# A helical minibinder at a tryptophan site on a response regulator

A tryptophan, with its broad indole ring and hydrogen-bonding NH, marks this site on a response regulator from a Deltaproteobacteria bacterium. The binder is a helical miniprotein of 76 residues. All complexes described here are computer models, and every binding outcome is a prediction drawn from them, not a measurement.

Target sequence: MDMTRREGPFMRLERPRRVRRRTNIENTRRAELSGIRVLLVDAEADTREWLTGVLRRCGAGVTAVASAGEARAALARFRPDVLVTDVDLPGEDGYALVRTIRAVEREVGVNVPAVALTASSHADDRERALRAGFQVHLPKVLAPSELAQVVAQLTSTAEGVRGDG

Starting binder: LEEFIELAESPEDFLELMRIGQRYSRRIEKLLEEAASQGKDPERYRAFMEEYADFEEIASSYSDEEKAEIYEEARA

A model of the two together, with the target as the first chain:
Amino acid sequence: MDMTRREGPFMRLERPRRVRRRTNIENTRRAELSGIRVLLVDAEADTREWLTGVLRRCGAGVTAVASAGEARAALARFRPDVLVTDVDLPGEDGYALVRTIRAVEREVGVNVPAVALTASSHADDRERALRAGFQVHLPKVLAPSELAQVVAQLTSTAEGVRGDG
Amino acid sequence: LEEFIELAESPEDFLELMRIGQRYSRRIEKLLEEAASQGKDPERYRAFMEEYADFEEIASSYSDEEKAEIYEEARA
Repeated sequence: MDMTRREGPFMRLERPRRVRRRTNIENTRRAELSGIRVLLVDAEADTREWLTGVLRRCGAGVTAVASAGEARAALARFRPDVLVTDVDLPGEDGYALVRTIRAVEREVGVNVPAVALTASSHADDRERALRAGFQVHLPKVLAPSELAQVVAQLTSTAEGVRGDG
Repeated sequence: LEEFIELAESPEDFLELMRIGQRYSRRIEKLLEEAASQGKDPERYRAFMEEYADFEEIASSYSDEEKAEIYEEARA
């Protein structure tokens, strides 16, 4: 009959070219962030362009700015669902930015999840990020899917639950 | 490379994503080289270089037509 129609995909991961059909789940990835608004802060134009490109292709609306001052101005006019920022910003760094945002949030009762990006992930940097008010600390060396997953997790948790976390 | 294919909407989009990703990866490579020279995380640097070597080779050595063909074959 037609037993050859079987795509026995699981017994041969070394089948190189046909296994690529797994990429059909990219529709899920591109819609993963649909409706999610990201404020992206990074002084490096190439990094902003890359991260914007990744997040937008996952469905997110991205506002990308180059400095902490621009980030605060954007926050005054638009309410992102998540903040993604490089901590090594020139001038006012990302730690200072988030501490300032947290102070404002206490007064207005809003809590925007924040992701810290660093060039290296020292354990001290992670604890410093958490103490400043970031929820997640990620190295810049990460796969696009890892960034998208973190953003999705942070926004789905914050959006659906009223409990303090 | 597979994640770039998953993200792209078309062969043209894939080419754009590869170009943007190449510039980004080169910047990250410089940052990791500095970290490694200070004795920090040699395993992370090595893992990144292994994972990114195939991407960088394709991004810099393949023609736009070859890259588009890679995308189309993966999406077929």

The tryptophan is the target's Trp50, on a helix that also presents Asp46, Glu49, Val54 and Arg57. Nearby target loops contribute Ala119 to His122 and Lys140 to Ala143, followed by Pro144 and Ser145. Each mutant is made from the current lead, initially the starting binder, and compared with it.

## Leu7 to Ala and Glu73 to His

Replacing Leu7 with Ala and Glu73 with His is expected to hurt binding badly. Leu7, in the binder's first helix, rests against the target's Val54, Arg57 and Pro144, whereas Glu73 only grazes Arg20. The mutant cannot be placed reliably on the target. Lost nonpolar bulk at position 7 is a plausible cause, but the replacements are not tested separately.

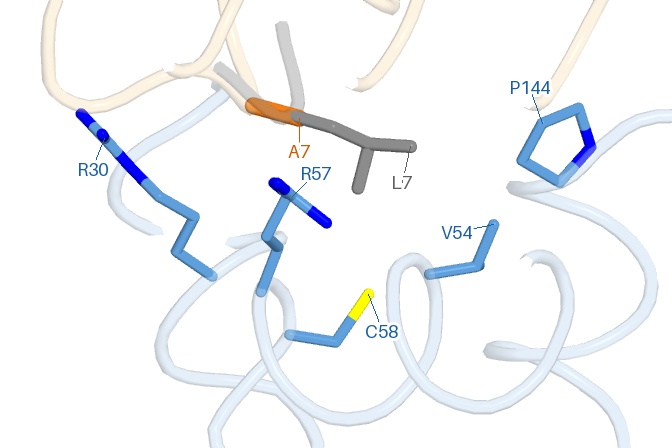
Leu7 to Ala, overlaid on the earlier pose near target Val54, Arg57 and Pro144, with the old side chain gray, the new one orange and target residues blue. Each close-up shows one of several predicted models, with close polar atoms joined by dashes; the description keeps to bonds found in a majority of the models.

## Arg44 to Met

Changing the binder's Arg44 to Met should make little difference to predicted binding. From the third helix, the arginine hydrogen-bonds to the target's Ser121 and lies against Pro139. Methionine merely brushes Ser121, so those contacts appear dispensable. The lead is unchanged.

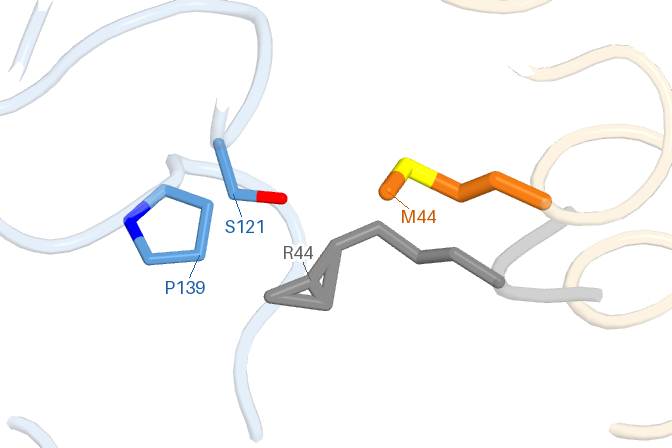
Arg44 to Met beside target Ser121 and Pro139.

## Lys40 to Glu

Lys40 to Glu is expected to hurt. This binder loop residue leans on the target's His122, and reversing its charge leaves the complex without a dependable arrangement. With no new contacts to inspect, the cause is uncertain, and the mutant is set aside.

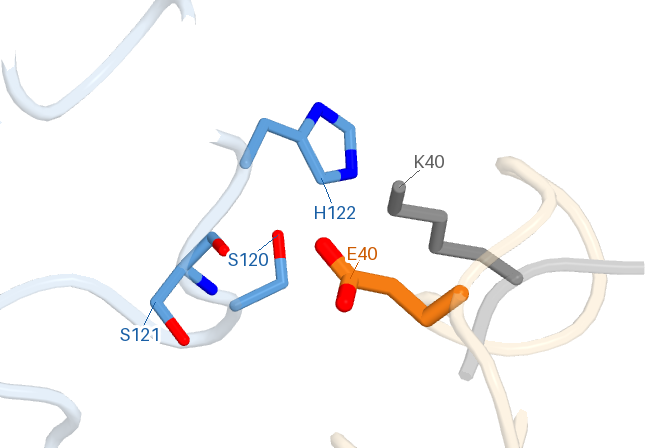
Lys40 to Glu, overlaid on the earlier pose near target Ser120, Ser121 and His122.

## Asp13 to Glu and Leu17 to Phe

Together, Asp13 to Glu and Leu17 to Phe are expected to hurt severely. In the binder's second helix, Asp13 forms a salt bridge with the target's Arg57, while Leu17 fits against Arg57 and Trp50. The mutant's placement is uncertain. Both replacements keep their general chemistry but add size, which may crowd this patch; neither can be blamed individually.

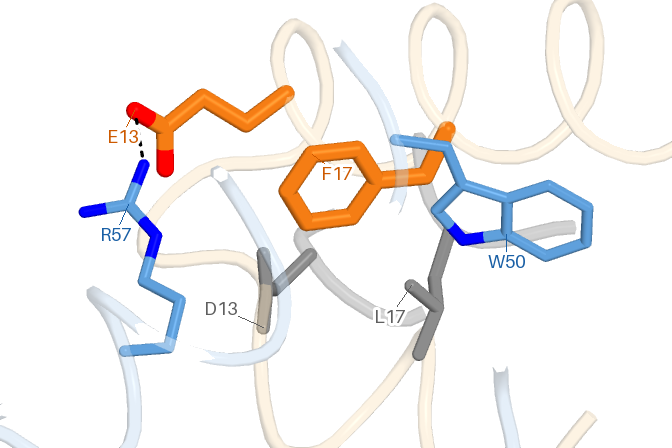
Asp13 to Glu and Leu17 to Phe near target Trp50 and Arg57.

## Ser25 to His

Ser25 to His is expected to help. The serine, in the second helix, has no lasting contact with the target, but histidine reaches Trp50. The binder repositions, and its Phe4 leaves the target's Pro144. An imidazole ring offers the indole more surface than a serine can, which may explain the gain. This mutant becomes the current lead.

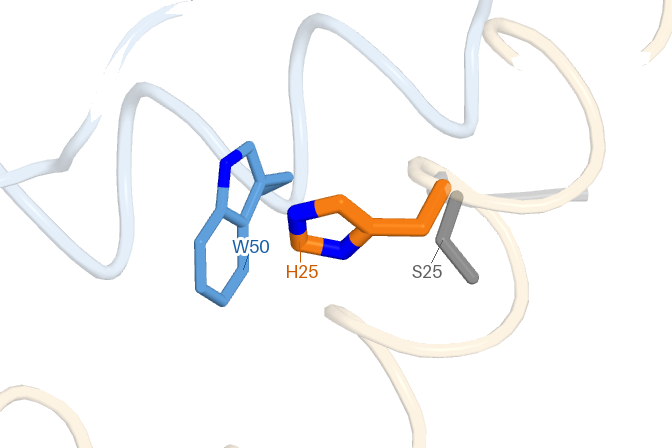
Ser25 to His beside target Trp50, with the old binder overlaid on the new pose.

## Tyr62 to Ser

For Tyr62 to Ser, the prediction is essentially no change. Neither residue at this binder loop position engages the target consistently, so removing the ring costs no evident contact. The lead keeps its tyrosine.

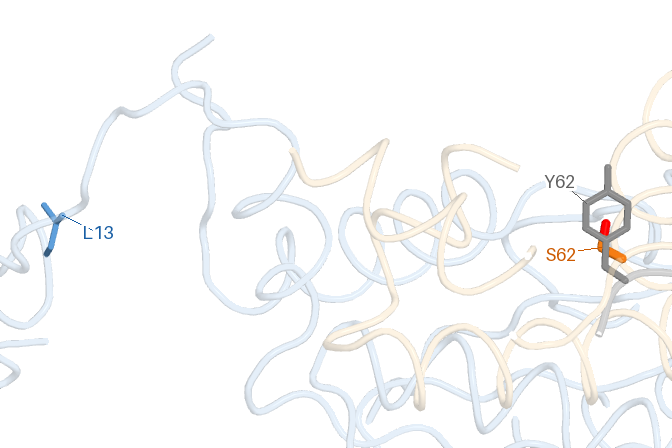
Tyr62 to Ser, shown with target Leu13.

## Ile20 to Asn

Asn in place of Ile20 is expected to hurt greatly. From the second helix, isoleucine lies against the target's Glu49 and Trp50. Asparagine still touches Trp50 and hydrogen-bonds to Glu49, but the binder moves and its Arg23 loses packing against the target's Asp46. The new bond apparently cannot compensate for losing a branched hydrocarbon beside the indole.

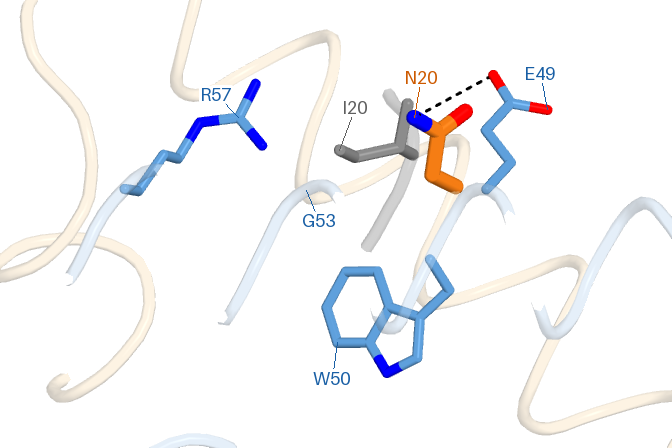
Ile20 to Asn among target Glu49, Trp50, Gly53 and Arg57.

## Gly21 to Asp

The expected effect of Gly21 to Asp is to hurt binding. Glycine, also in the second helix, only skims the target's Trp50; aspartate presses against it and forms a hydrogen bond. In the resulting rearrangement, the binder's Phe4 regains the target's Pro144, but both Phe4 and Leu17 lose Trp50. Glycine may be useful because it leaves room for the ring.

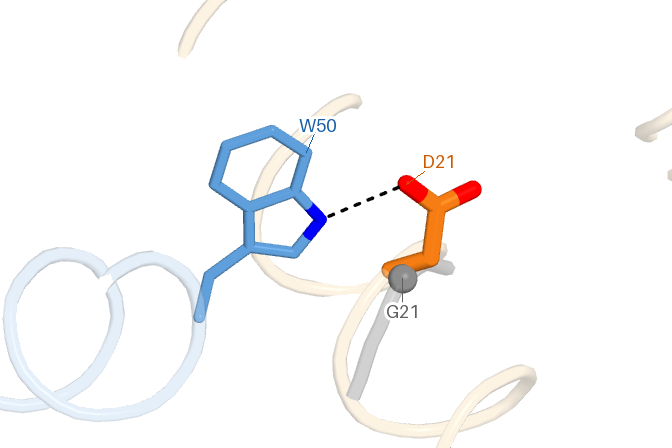
Gly21 to Asp beside target Trp50.

## Arg27 to Leu

Arg27 to Leu is expected neither to help nor to hurt appreciably. This second-helix arginine lies along the target's Glu44 and forms a salt bridge with it. Leucine preserves the packing without the charge, suggesting that the ion pair adds little, as is common where water competes. Arg27 stays in the lead.

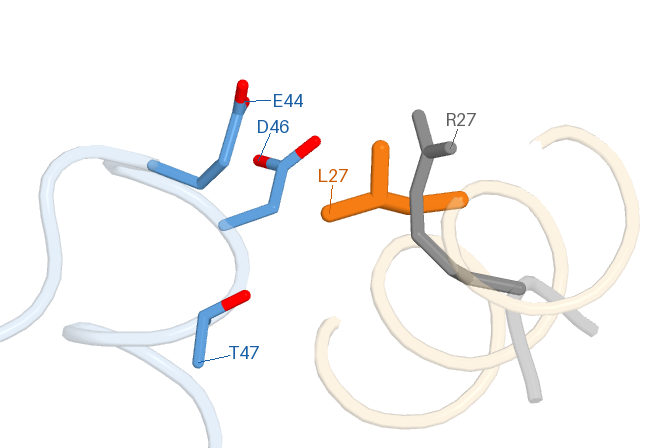
Arg27 to Leu near target Glu44, Asp46 and Thr47.

## Phe4 to Tyr

Converting Phe4 to Tyr is expected to help. Phenylalanine in the first helix already contacts the target's Trp50. Tyrosine keeps that contact, adds a hydrogen bond to Trp50 and reaches Pro144, although the binder's Leu17 and His25 no longer lie against the tryptophan. The likely advantage is a polar bond gained without giving up aromatic surface. The mutant, still carrying His25, is the new lead.

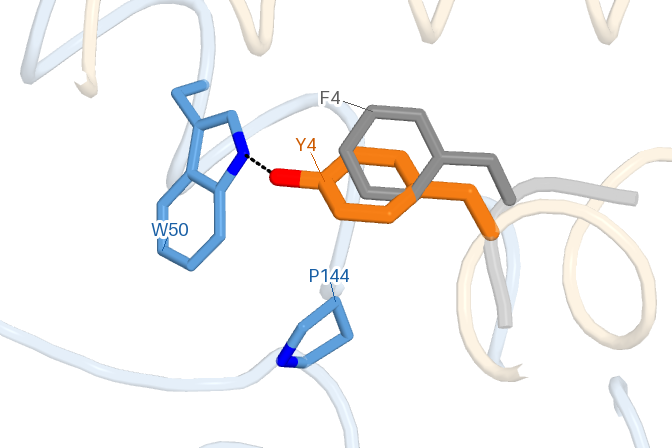
Phe4 to Tyr with target Trp50 and Pro144.

## Lys40 to Glu and Tyr45 to Leu

Combining Lys40 to Glu with Tyr45 to Leu is expected to help. In the current lead, neither position holds a steady target contact. Glu40 lightly touches the target's Ser120, Ser121 and His122, while Leu45, in the third helix, remains uninvolved. Elsewhere, the binder's Glu51 gains a salt bridge to the target's Arg18.

These contacts do not clearly explain the gain. Glu40 alone was unfavorable in the starting binder, so its effect may depend on context, or Leu45 may be responsible. Both replacements pass into the lead.

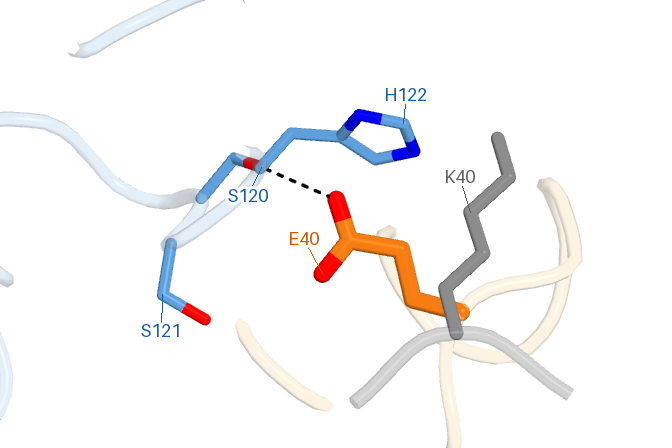
Lys40 to Glu near target Ser120, Ser121 and His122.

## Leu17 to Phe and Asp54 to Glu

Pairing Leu17 to Phe with Asp54 to Glu is expected to hurt heavily. Binder position 54, in the third helix, stays clear of the target. Phe17 keeps leucine's contact with the target's Arg57 and adds Val54, but the binder is displaced: its Tyr4 loses packing with Trp50, Leu7 with Val54, and Asp13 with Arg57. Both mutants containing Phe17 fare poorly, which suggests that the ring is too bulky, although it is never tested alone.

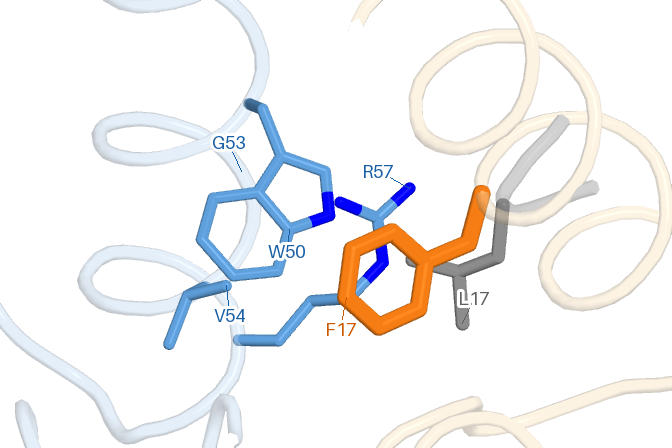
Leu17 to Phe among target Trp50, Gly53, Val54 and Arg57.

## Leu31 to Phe and Phe48 to Lys

Leu31 to Phe together with Phe48 to Lys should hurt predicted binding sharply. Position 31, in the second helix, trades the target's Ala119 for Lys140 and Val141. Lys48, in the third, keeps phenylalanine's contact with Val141 and forms a salt bridge to Glu146. The binder settles differently, bringing its Tyr52 to Val141 but breaking its Arg44 hydrogen bond to the target's Ala119 backbone and its Glu51 bridge to Arg18. This mutant alone cannot apportion the damage.

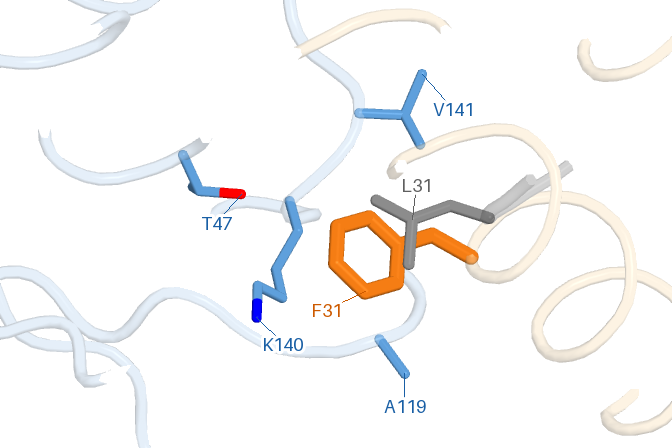
Leu31 to Phe near target Thr47, Ala119, Lys140 and Val141.

## Phe48 to Lys

On its own, Phe48 to Lys is expected to hurt, though less than the pair. Lysine again touches the target's Val141 and bridges to Glu146, while the binder moves and loses the same Arg44 and Glu51 contacts. A flexible, charged chain probably covers the nonpolar valine less well than an aromatic ring does.

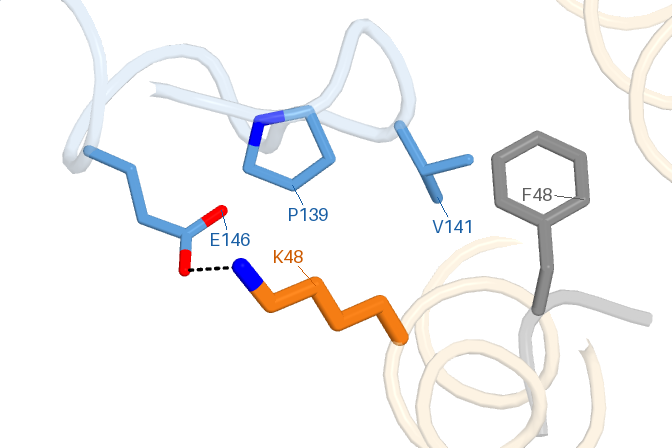
Phe48 to Lys near target Pro139, Val141 and Glu146, with the old binder overlaid on the new pose.

## Leu31 to Phe

Leu31 to Phe alone is expected to hurt a great deal. Leucine sits against the target's Ala119, whereas the ring meets Lys140. As the binder reorients, its Glu40 bonds to the target's Ser121 backbone and its Phe48 reaches Leu142, but the Arg44 and Glu51 contacts disappear. The space beside Ala119 seems too tight for phenylalanine, so Leu31 is retained.

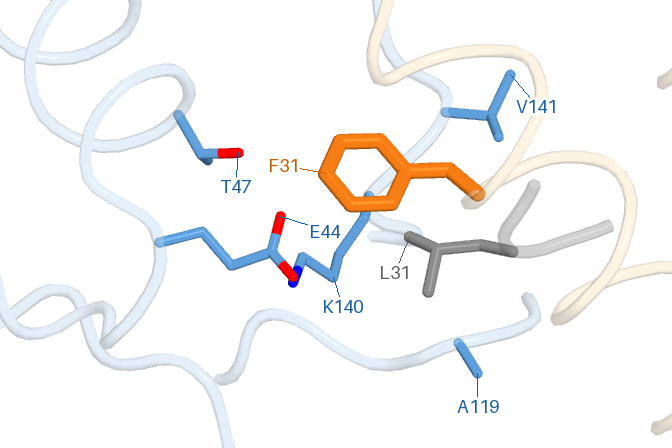
Leu31 to Phe among target Glu44, Thr47, Ala119, Lys140 and Val141.

## Glu2 to Met

Predicted binding is about the same after Glu2 to Met, and the lead stands. Neither side chain at this first-helix position makes a persistent target contact. The binder's Arg44 bond to Ala119 and Glu51 bridge to Arg18 vanish here too, so their loss probably does not explain the penalties at positions 31 and 48.

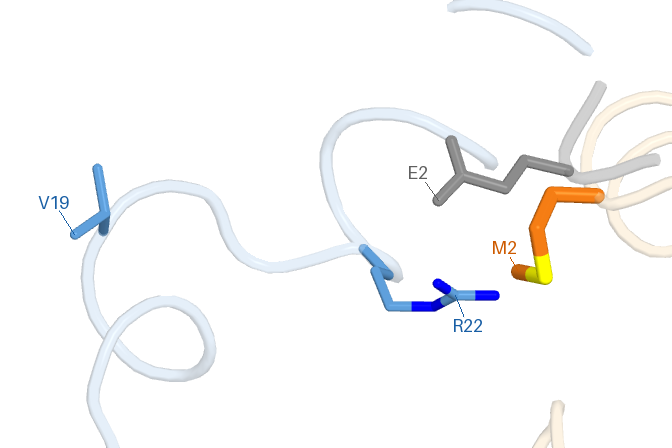
Glu2 to Met, shown with target Val19 and Arg22.

## Tyr4 to Val

Shrinking Tyr4 to Val is expected to hurt markedly. Valine scarcely reaches the target's Trp50, giving up both the hydrogen bond and the contact with Pro144. The binder slips, its Glu3 leaving Pro144 and its Leu31 leaving Ala119. Tyrosine's advantage over both phenylalanine and valine suggests that ring and hydroxyl each contribute.

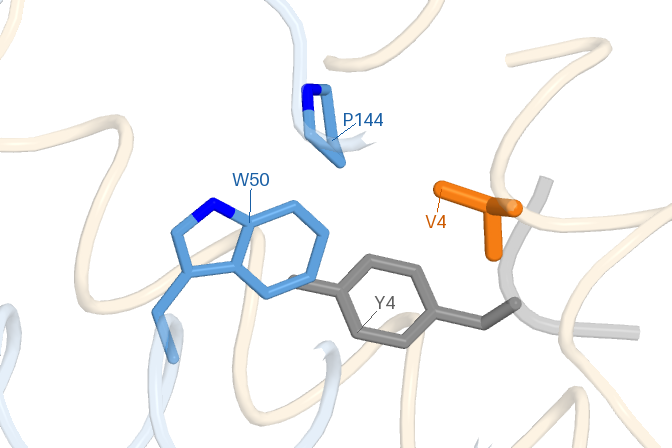
Tyr4 to Val with target Trp50 and Pro144.

## Glu3 to Trp

With Glu3 changed to Trp, binding is expected to be badly hurt. In the first helix, glutamate lies against the target's Pro144 and hydrogen-bonds to the backbone and side chain of Ser145. Tryptophan covers Ala143 and Pro144 but forfeits those bonds, and the binder tilts away from its former placement, separating its Leu31 from the target's Ala119. This spot appears to need a hydrogen-bond acceptor more than extra nonpolar surface.

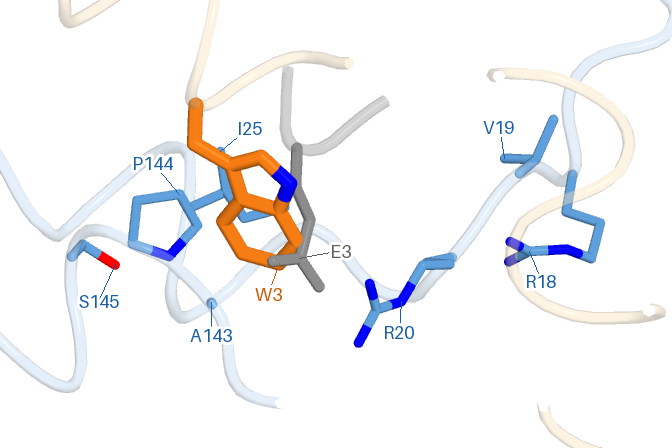
Glu3 to Trp near target Ala143, Pro144 and Ser145.

## What the target asks of a binder

The best design overall carries Phe4 to Tyr, Ser25 to His, Lys40 to Glu and Tyr45 to Leu. It is predicted to bind far better than the starting binder, and its interface is modeled with confidence.

Final binder: LEEYIELAESPEDFLELMRIGQRYHRRIEKLLEEAASQGEDPERLRAFMEEYADFEEIASSYSDEEKAEIYEEARA

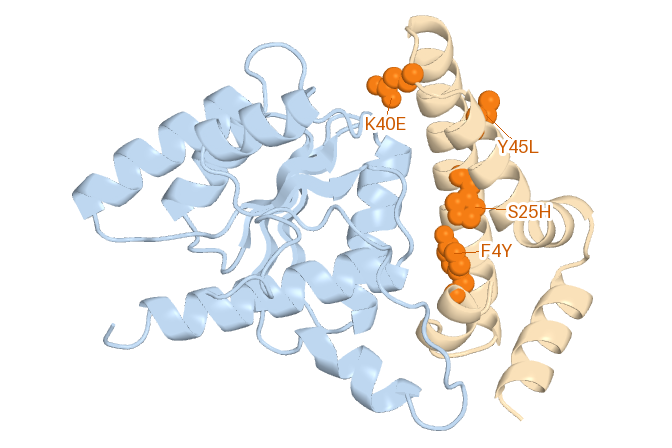
The whole final complex, with the target pale blue, the binder pale orange and side chains that differ from the start as orange spheres.

Around the target's Trp50, the predictions favor a hydrogen-bonding aromatic at binder position 4, a branched hydrocarbon at 20 and the room left by glycine at 21. Binder Tyr24 also lies against Trp50 and bonds to the backbone of Lys140 and Leu142, though it is never varied. His25 is favored when introduced, but its contact with Trp50 does not persist.

On either side, the models favor an acceptor such as Glu3 for the target's Ser145, leucine at 31 for Ala119 and a nonpolar ring at 48 for Val141. Keeping binder Leu7, Asp13 and Leu17 at the target's Val54 and Arg57 patch also looks prudent, although that evidence comes from paired replacements. Glu40 and Leu45 are supported only together, while positions 2, 27, 44 and 62 tolerate the replacements tried.

The predictions argue against enlarging snugly fitted leucines, shrinking the aromatic at position 4, and trading nonpolar packing for a new hydrogen bond or salt bridge. The added polar bond that is most clearly favored, from Tyr4, comes with its ring still in place.